# Mutational analysis of an antibody Fv against Buchnera thioredoxin

An arginine on a surface loop of thioredoxin from Buchnera aphidicola was the most distinctive residue of this site, meeting both the heavy chain (HC) and the light chain (LC) of the antibody Fv. All structures and outcomes described here were computed, and none was confirmed by experiment.

Target sequence: MNNNNIIIVTDKNFETLVLEEKKPVLVDFWAPWCNPCKILSPILEEIAQEYIKTIVIAKINVDENPNIAPQYSIRGIPTLLFFKEGNLLGTKVGALSKLELKNFLDTHLNK

Starting Fv: VH: EVQLVQSGAEVKKPGESLKISCKGSGYIRKSDMIGWVRQMPGKGLEWMGLIYLYSSYTEYSPSFQGQVTISADKSITTAYLQWSSLKASDTAMYYCARLILKSTRIVDSWGQGTLVTVSS VL: DIVMTQTPLSSPVTLGQPASISCRSSQSLVFSPGLYFLSWLQQRPGQPPRLLIYEASNRFSGVPDRFSGSGAGTDFTLKISRVEAEDVGVYYCMQSLEPPDTFGGGTKVEIK

Predicted starting complex, target first:
Amino acid sequence: MNNNNIIIVTDKNFETLVLEEKKPVLVDFWAPWCNPCKILSPILEEIAQEYIKTIVIAKINVDENPNIAPQYSIRGIPTLLFFKEGNLLGTKVGALSKLELKNFLDTHLNK
Amino acid sequence: EVQLVQSGAEVKKPGESLKISCKGSGYIRKSDMIGWVRQMPGKGLEWMGLIYLYSSYTEYSPSFQGQVTISADKSITTAYLQWSSLKASDTAMYYCARLILKSTRIVDSWGQGTLVTVSS
Amino acid sequence: DIVMTQTPLSSPVTLGQPASISCRSSQSLVFSPGLYFLSWLQQRPGQPPRLLIYEASNRFSGVPDRFSGSGAGTDFTLKISRVEAEDVGVYYCMQSLEPPDTFGGGTKVEIK
Repeated sequence: MNNNNIIIVTDKNFETLVLEEKKPVLVDFWAPWCNPCKILSPILEEIAQEYIKTIVIAKINVDENPNIAPQYSIRGIPTLLFFKEGNLLGTKVGALSKLELKNFLDTHLNK
Repeated sequence: EVQLVQSGAEVKKPGESLKISCKGSGYIRKSDMIGWVRQMPGKGLEWMGLIYLYSSYTEYSPSFQGQVTISADKSITTAYLQWSSLKASDTAMYYCARLILKSTRIVDSWGQGTLVTVSS
Repeated sequence: DIVMTQTPLSSPVTLGQPASISCRSSQSLVFSPGLYFLSWLQQRPGQPPRLLIYEASNRFSGVPDRFSGSGAGTDFTLKISRVEAEDVGVYYCMQSLEPPDTFGGGTKVEIK
């Protein structure tokens, strides 16, 4: 519940915490001024609890970390990137419902 | 408020090189981008590409990839558009524009334009 | 590339009357409900473009409320409720969902 599997990533630790992570990682690209990001945040907390043994949820603030988002052509926020074993397997743009997010995750977890 | 000031008009001959500039002033976020847009005489707007000012990552529209170079000097908040060998067909007005991330990417500020004329 | 198709190409309008400009994209520009990767730009004669509407329906700062944007999915509309002399120019829609960013062909608004 407290400190579920949501980790804070930065330009400096993205490789270690996302690309080198053994579990699949869902990365949320967000900013404090982004209202759709605020809608998604509580959904991510619920998902982190439900998938606690299966995935890691990571968040990166694009206003504070200028180097990662350009590498992945982030064109709007929120954007969710799904990584497995260091490989980008899926992208979703915009705020999702909890059901949409679960369907996205389950699709990539079965690969 | 951001202002974008471009370098002045250029008259060139085919085969010459050129580097034009777009200097920003005001508040710049680390995620801000400068894009370049071509408008040929009497024609519409064409997206050329952009650069992220802080990371220096570039995106090029496929039709401009290899035709121009986009670069930046973040210490003076300036983006550049550069040709190694101009053609007469490069005659156009060139605008720079700032892109910001709101929820989506938007172009919120435009430079005054740089007219480039290439003729023998 | 996402193709942006504007109609009409030219919109001569009597001063004080409404104008309506249509933009259709080759694929959905949805970001989230009610928000789209779609902007409207105005270019007055001899001037650089300026932003009017972003995310399909949000007026940019300093834009008069006679300008409004609407639409969803692939079909978007810019309306000018009462055209004034200063509204003469070319209007462009622009998408930024998928690289490369692309513009519509433009719609010239002029006073007849």

Residues are numbered sequentially along each chain, without an antibody numbering scheme, and those lacking an HC or LC label belong to the target. In the starting model, Arg75 formed salt bridges with HC Glu59 and LC Asp101 and lay against HC Arg105, LC Phe37 and LC Pro99. The main chain of CDR-H3 hydrogen-bonded to that of Arg75 and Ile77. HC Arg29 and HC Leu101 met Trp33, the CDR-H2 tyrosines covered Pro66, Pro70 and Gln71, and LC Phe31 rested on a patch including Ile77 and Val93. Each trial was built on and compared with the best design so far, called the parent.

## 1. LC E98Q

LC E98Q in CDR-L3 left predicted affinity essentially unchanged and was not retained. Glutamate and glutamine both only grazed Arg75, suggesting that a negative charge at this peripheral position contributed little.

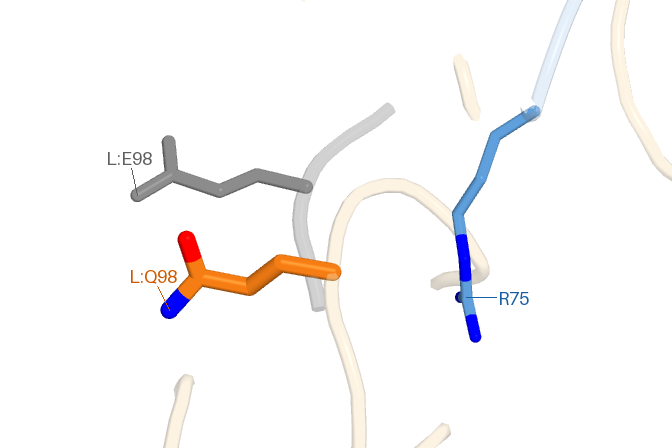
LC E98Q beside Arg75, with the old side chain in gray, the new one in orange and the target in blue. Throughout, dashed lines are the polar contacts of just the one model drawn; the text goes by what most predictions agree on, which may be fewer bonds.

## 2. HC S55N

HC S55N in CDR-H2 gave a poorer predicted binder and was discarded. Serine had rested against Asn67, whereas asparagine hydrogen-bonded to it and to the Pro66 backbone. Meanwhile, HC Tyr57 lost contact with Gln71. The new bonds may not have repaid that loss and the cost of stripping water from an amide.

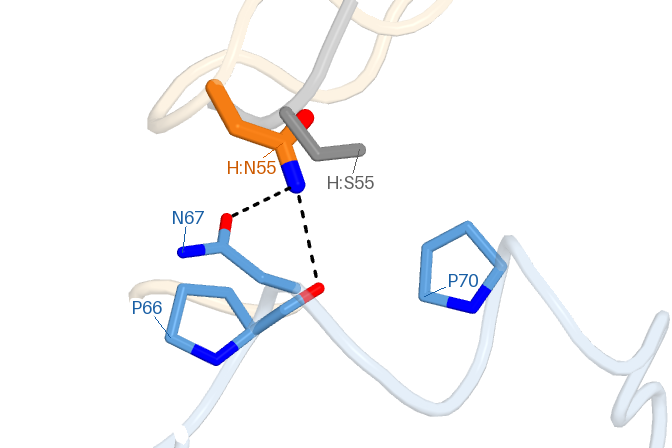
HC S55N with Pro66, Asn67 and Pro70.

## 3. HC S103Y

With HC S103Y in CDR-H3, predicted affinity fell, so serine was kept. The main-chain hydrogen bond to Ile77 survived and the ring reached Pro36, but HC Leu101 parted from Trp33 and LC Phe37 from Gly76. The added bulk may have unsettled the neighboring loops.

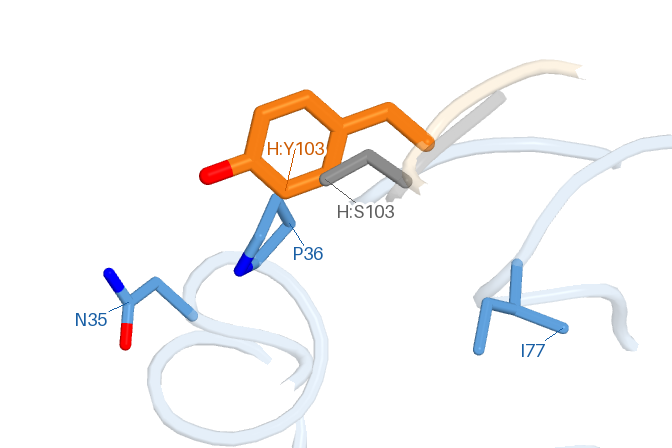
HC S103Y with Asn35, Pro36 and Ile77.

## 4. HC R105F

HC R105F in CDR-H3 raised predicted affinity, and this variant became the parent. The binder's arginine had lain against Arg75, bringing like charges together. Phenylalanine preserved both the packing and the main-chain hydrogen bond to Arg75 without carrying a charge. Relief of repulsion was the likely benefit, and it came despite LC Phe37 losing contact with Gly76.

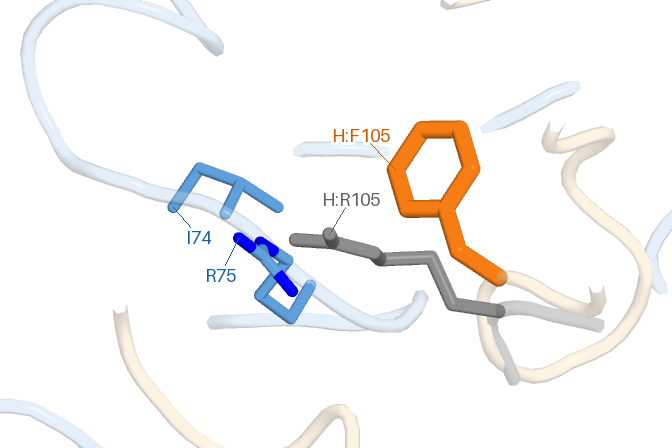
HC R105F with Ile74 and Arg75.

## 5. LC F37Y

LC F37Y in CDR-L1 made no appreciable difference to predicted affinity, and the parent stood. Either ring lay against Arg75, and the added hydroxyl found no hydrogen-bonding partner on the target.

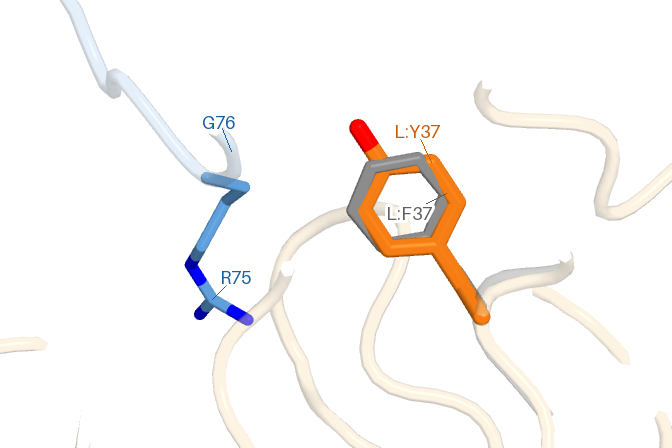
LC F37Y with Arg75 and Gly76.

## 6. HC L101I/F105W

The CDR-H3 double mutant HC L101I/F105W was a poorer predicted binder and was set aside. Isoleucine kept leucine's contacts with Trp33 and Ile77 and added Gly76, while tryptophan engaged Arg75 much as phenylalanine had. HC Ser31 also gained a hydrogen bond to Asp63 relative to the parent. These contacts did not explain the decline, which could not be assigned to either mutation alone.

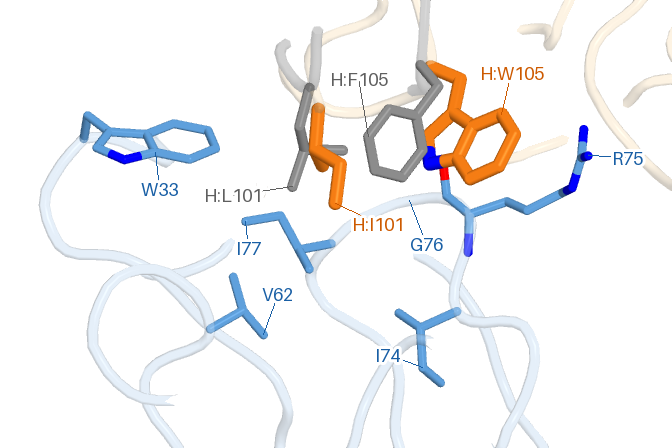
HC L101I/F105W with Trp33, Val62 and the loop from Ile74 to Ile77.

## 7. HC Y52L/Y57M

Predicted affinity fell sharply with HC Y52L/Y57M in CDR-H2, and neither mutation was kept. In the parent, both tyrosines lay against Pro70, and HC Tyr57 also touched Gln71. The mutant could not be placed reliably on the target, so its contacts were unknown. Aromatic faces stack well on proline rings, and the aliphatic replacements may have forfeited that fit, although their separate effects were unresolved.

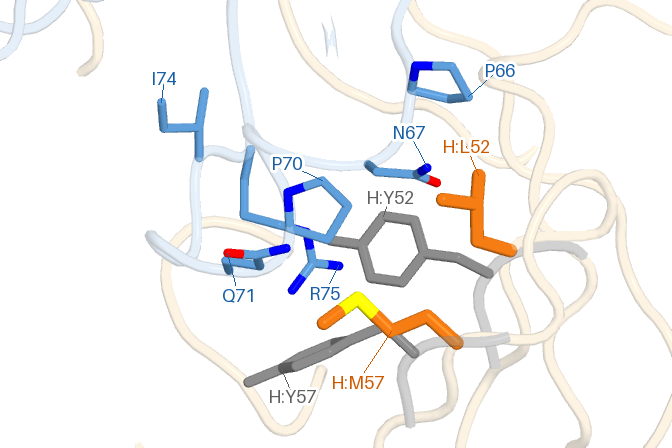
HC Y52L/Y57M with Pro66, Asn67, Pro70, Gln71, Ile74 and Arg75.

## 8. HC Y57F/LC F60Y

HC Y57F/LC F60Y roughly matched the parent in predicted affinity and did not replace it. HC Phe57 maintained the contacts with Pro70 and Gln71, consistent with the ring mattering more than the hydroxyl. LC position 60, in CDR-L2, had no persistent contact with the target in either form.

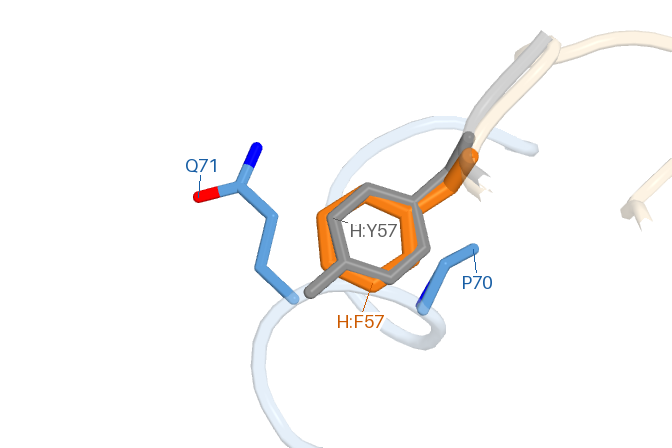
HC Y57F with Pro70 and Gln71.

## 9. HC L101F

HC L101F in CDR-H3 lowered predicted affinity, and leucine stayed. Phenylalanine still met Trp33 and Ile77 and extended to Ile74, Arg75 and Gly76. Broader contact need not mean a better fit, and the rigid ring may have crowded the loop with which CDR-H3 paired.

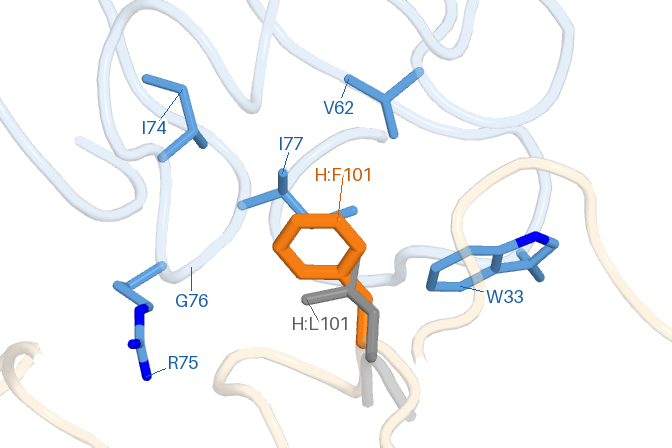
HC L101F with Trp33, Val62 and the loop from Ile74 to Ile77.

## 10. HC L101F/LC F37H

The combination HC L101F/LC F37H yielded a poorer predicted binder than the parent and was dropped. HC Phe101 spread over the same residues as in the previous trial. LC His37 stayed against Arg75 and hydrogen-bonded to its backbone, but HC Phe105 lost its own main-chain bond to that residue. Since HC L101F was unfavorable alone, the histidine evidently failed to rescue it, though its own effect remained uncertain.

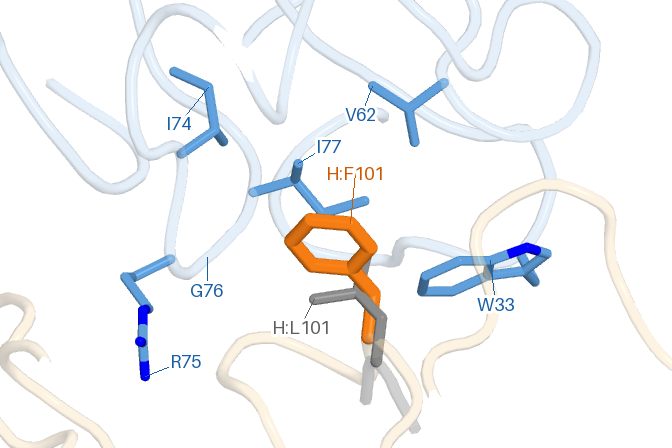
HC L101F in the double mutant, with Trp33, Val62 and Ile74 to Ile77.

## 11. HC L101D/LC D101Y

HC L101D/LC D101Y caused a large fall in predicted affinity and was rejected. No dependable model of the complex emerged, leaving only the parent's contacts as a guide. The CDR-H3 mutation put a carboxylate where leucine had met the nonpolar Trp33 and Ile77, and the CDR-L3 mutation removed a salt-bridge partner of Arg75. Either change, or both, could have been responsible.

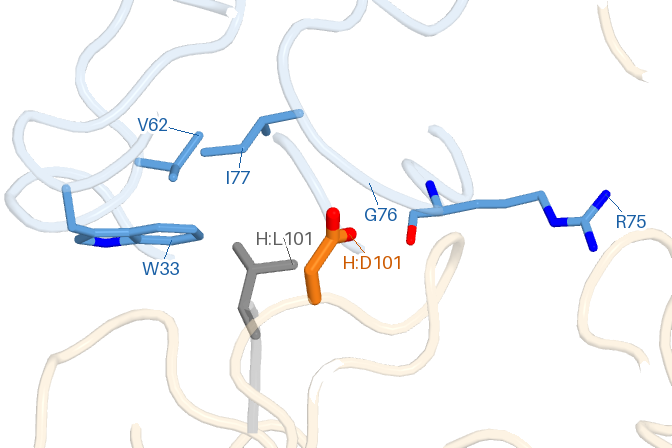
HC L101D with Trp33, Val62, Arg75, Gly76 and Ile77.

## 12. LC P99A

After LC P99A in CDR-L3, predicted affinity held about level, and the parent was retained. Proline had lain against Arg75, whereas the smaller alanine only brushed it. That packing therefore appeared to contribute little.

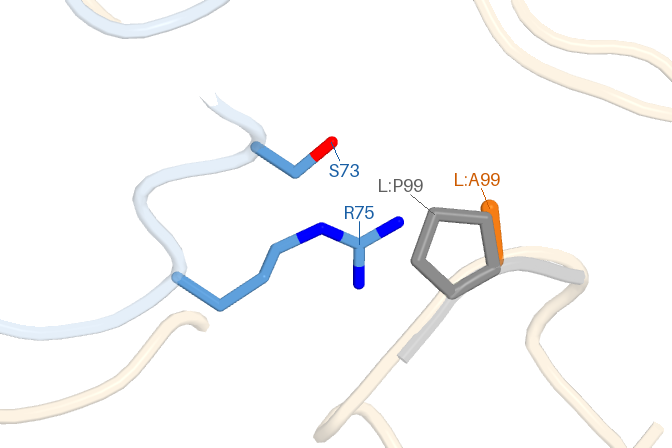
LC P99A with Ser73 and Arg75.

## 13. LC D101W

LC D101W in CDR-L3 made the Fv a poorer predicted binder and was not adopted. Tryptophan lay against Arg75 but could not reproduce the salt bridge, and the backbone hydrogen bond from LC Ser96 to Arg75 also disappeared. A new bond between HC Glu59 and Ser73 did not compensate. Compared with HC R105F, this suggested that a ring beside Arg75 helped when it replaced a repelling charge and hurt when it replaced an attracting one.

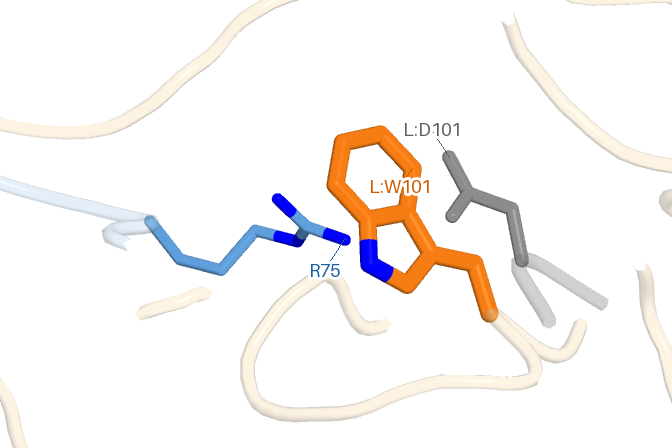
LC D101W with Arg75.

## 14. HC Y52I

HC Y52I in CDR-H2 produced a much poorer predicted binder, so tyrosine remained. Isoleucine kept contact with Pro70 and reached Pro66, but HC Lys30 and HC Tyr54 both lost their hold on Pro66. HC Ser55 exchanged packing for a hydrogen bond to Asn67, and HC Tyr57 bonded to the Pro70 backbone. The shorter, branched side chain seemed to alter how the heavy chain sat on the prolines. Loss of the same ring may also have contributed to the fall in trial 7.

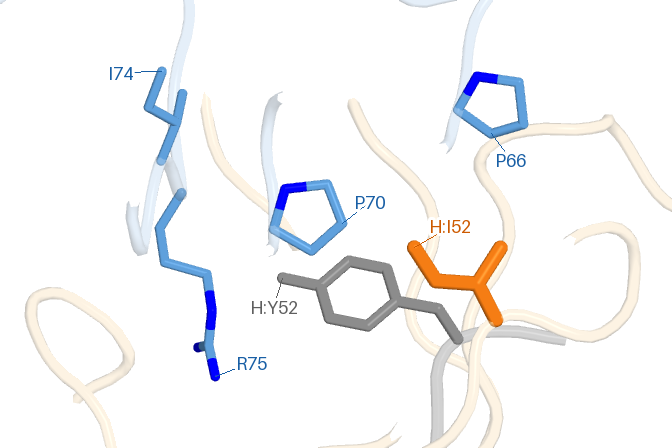
HC Y52I with Pro66, Pro70, Ile74 and Arg75.

## 15. LC L97K

Predicted affinity rose with LC L97K in CDR-L3, which joined HC R105F in the parent. Leucine and lysine each made only marginal contact with Arg75, so the contacts offered no explanation for the gain.

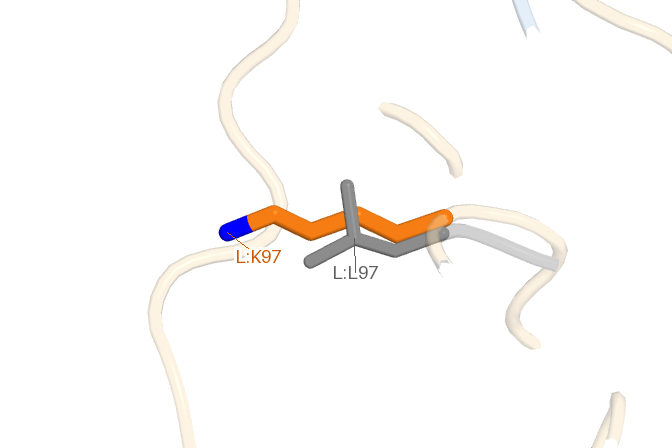
LC L97K, with no target residue near enough to be drawn.

## 16. LC F37Y/A56G

LC F37Y/A56G gave a better predicted binder, and both mutations were carried forward. LC Tyr37 lay against Arg75 as phenylalanine had, while LC position 56, in CDR-L2, made no lasting target contact before or after. LC F37Y had been neutral in an earlier parent, hinting at a role for the glycine or for the combination. However, LC A56G was never tried alone, and the contacts did not account for the improvement.

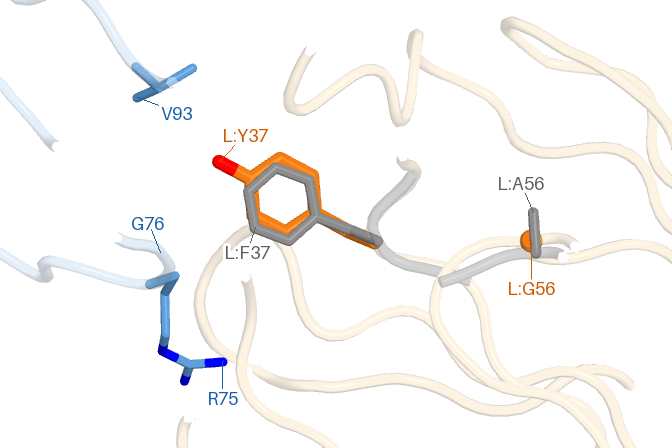
LC F37Y/A56G with Arg75, Gly76 and Val93.

## The resulting design and the preferences of the site

The best design carried HC R105F and LC F37Y/A56G/L97K. It was a far better predicted binder than the starting Fv, and its interface was modelled with confidence.

Final Fv: VH: EVQLVQSGAEVKKPGESLKISCKGSGYIRKSDMIGWVRQMPGKGLEWMGLIYLYSSYTEYSPSFQGQVTISADKSITTAYLQWSSLKASDTAMYYCARLILKSTFIVDSWGQGTLVTVSS VL: DIVMTQTPLSSPVTLGQPASISCRSSQSLVFSPGLYYLSWLQQRPGQPPRLLIYEGSNRFSGVPDRFSGSGAGTDFTLKISRVEAEDVGVYYCMQSKEPPDTFGGGTKVEIK

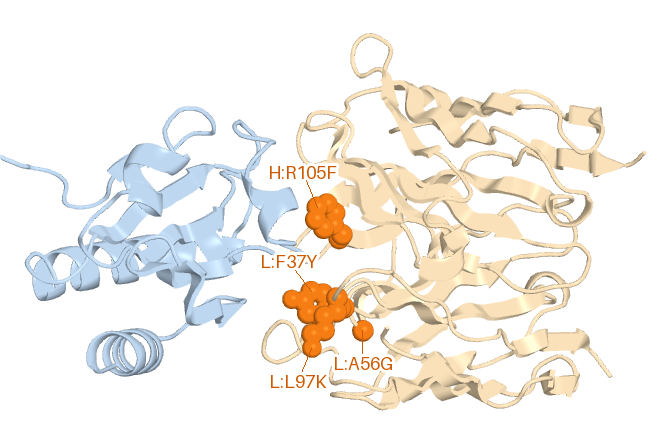
The final complex, with the target in pale blue, the binder in pale orange and side chains differing from the start as orange spheres.

The predictions favored surrounding Arg75 with complementary charge and uncharged rings. HC Glu59 and LC Asp101 supplied salt bridges, HC Phe105 and a phenylalanine or tyrosine at LC position 37 supplied packing, and LC Ser96 added a backbone hydrogen bond. HC Ser103 and HC Phe105 paired with the main chain of the same target loop. LC Phe31 covered Ile77 and Val93, and HC Arg29 lay on Trp33, although these two, like HC Glu59, were never varied.

At Trp33 and Ile77, the preferred designs kept leucine at HC position 101. Over Pro66 and Pro70 they kept the CDR-H2 rings, with the clearest evidence for HC Tyr52, while HC position 57 tolerated phenylalanine. Serine was favored over the larger residues tried at HC positions 55 and 103. The predictions argued against a positive charge at HC position 105, loss of the LC Asp101 carboxylate, an aliphatic residue at HC position 52, and bulky rings at HC positions 101 and 103, even where those rings reached more of the target.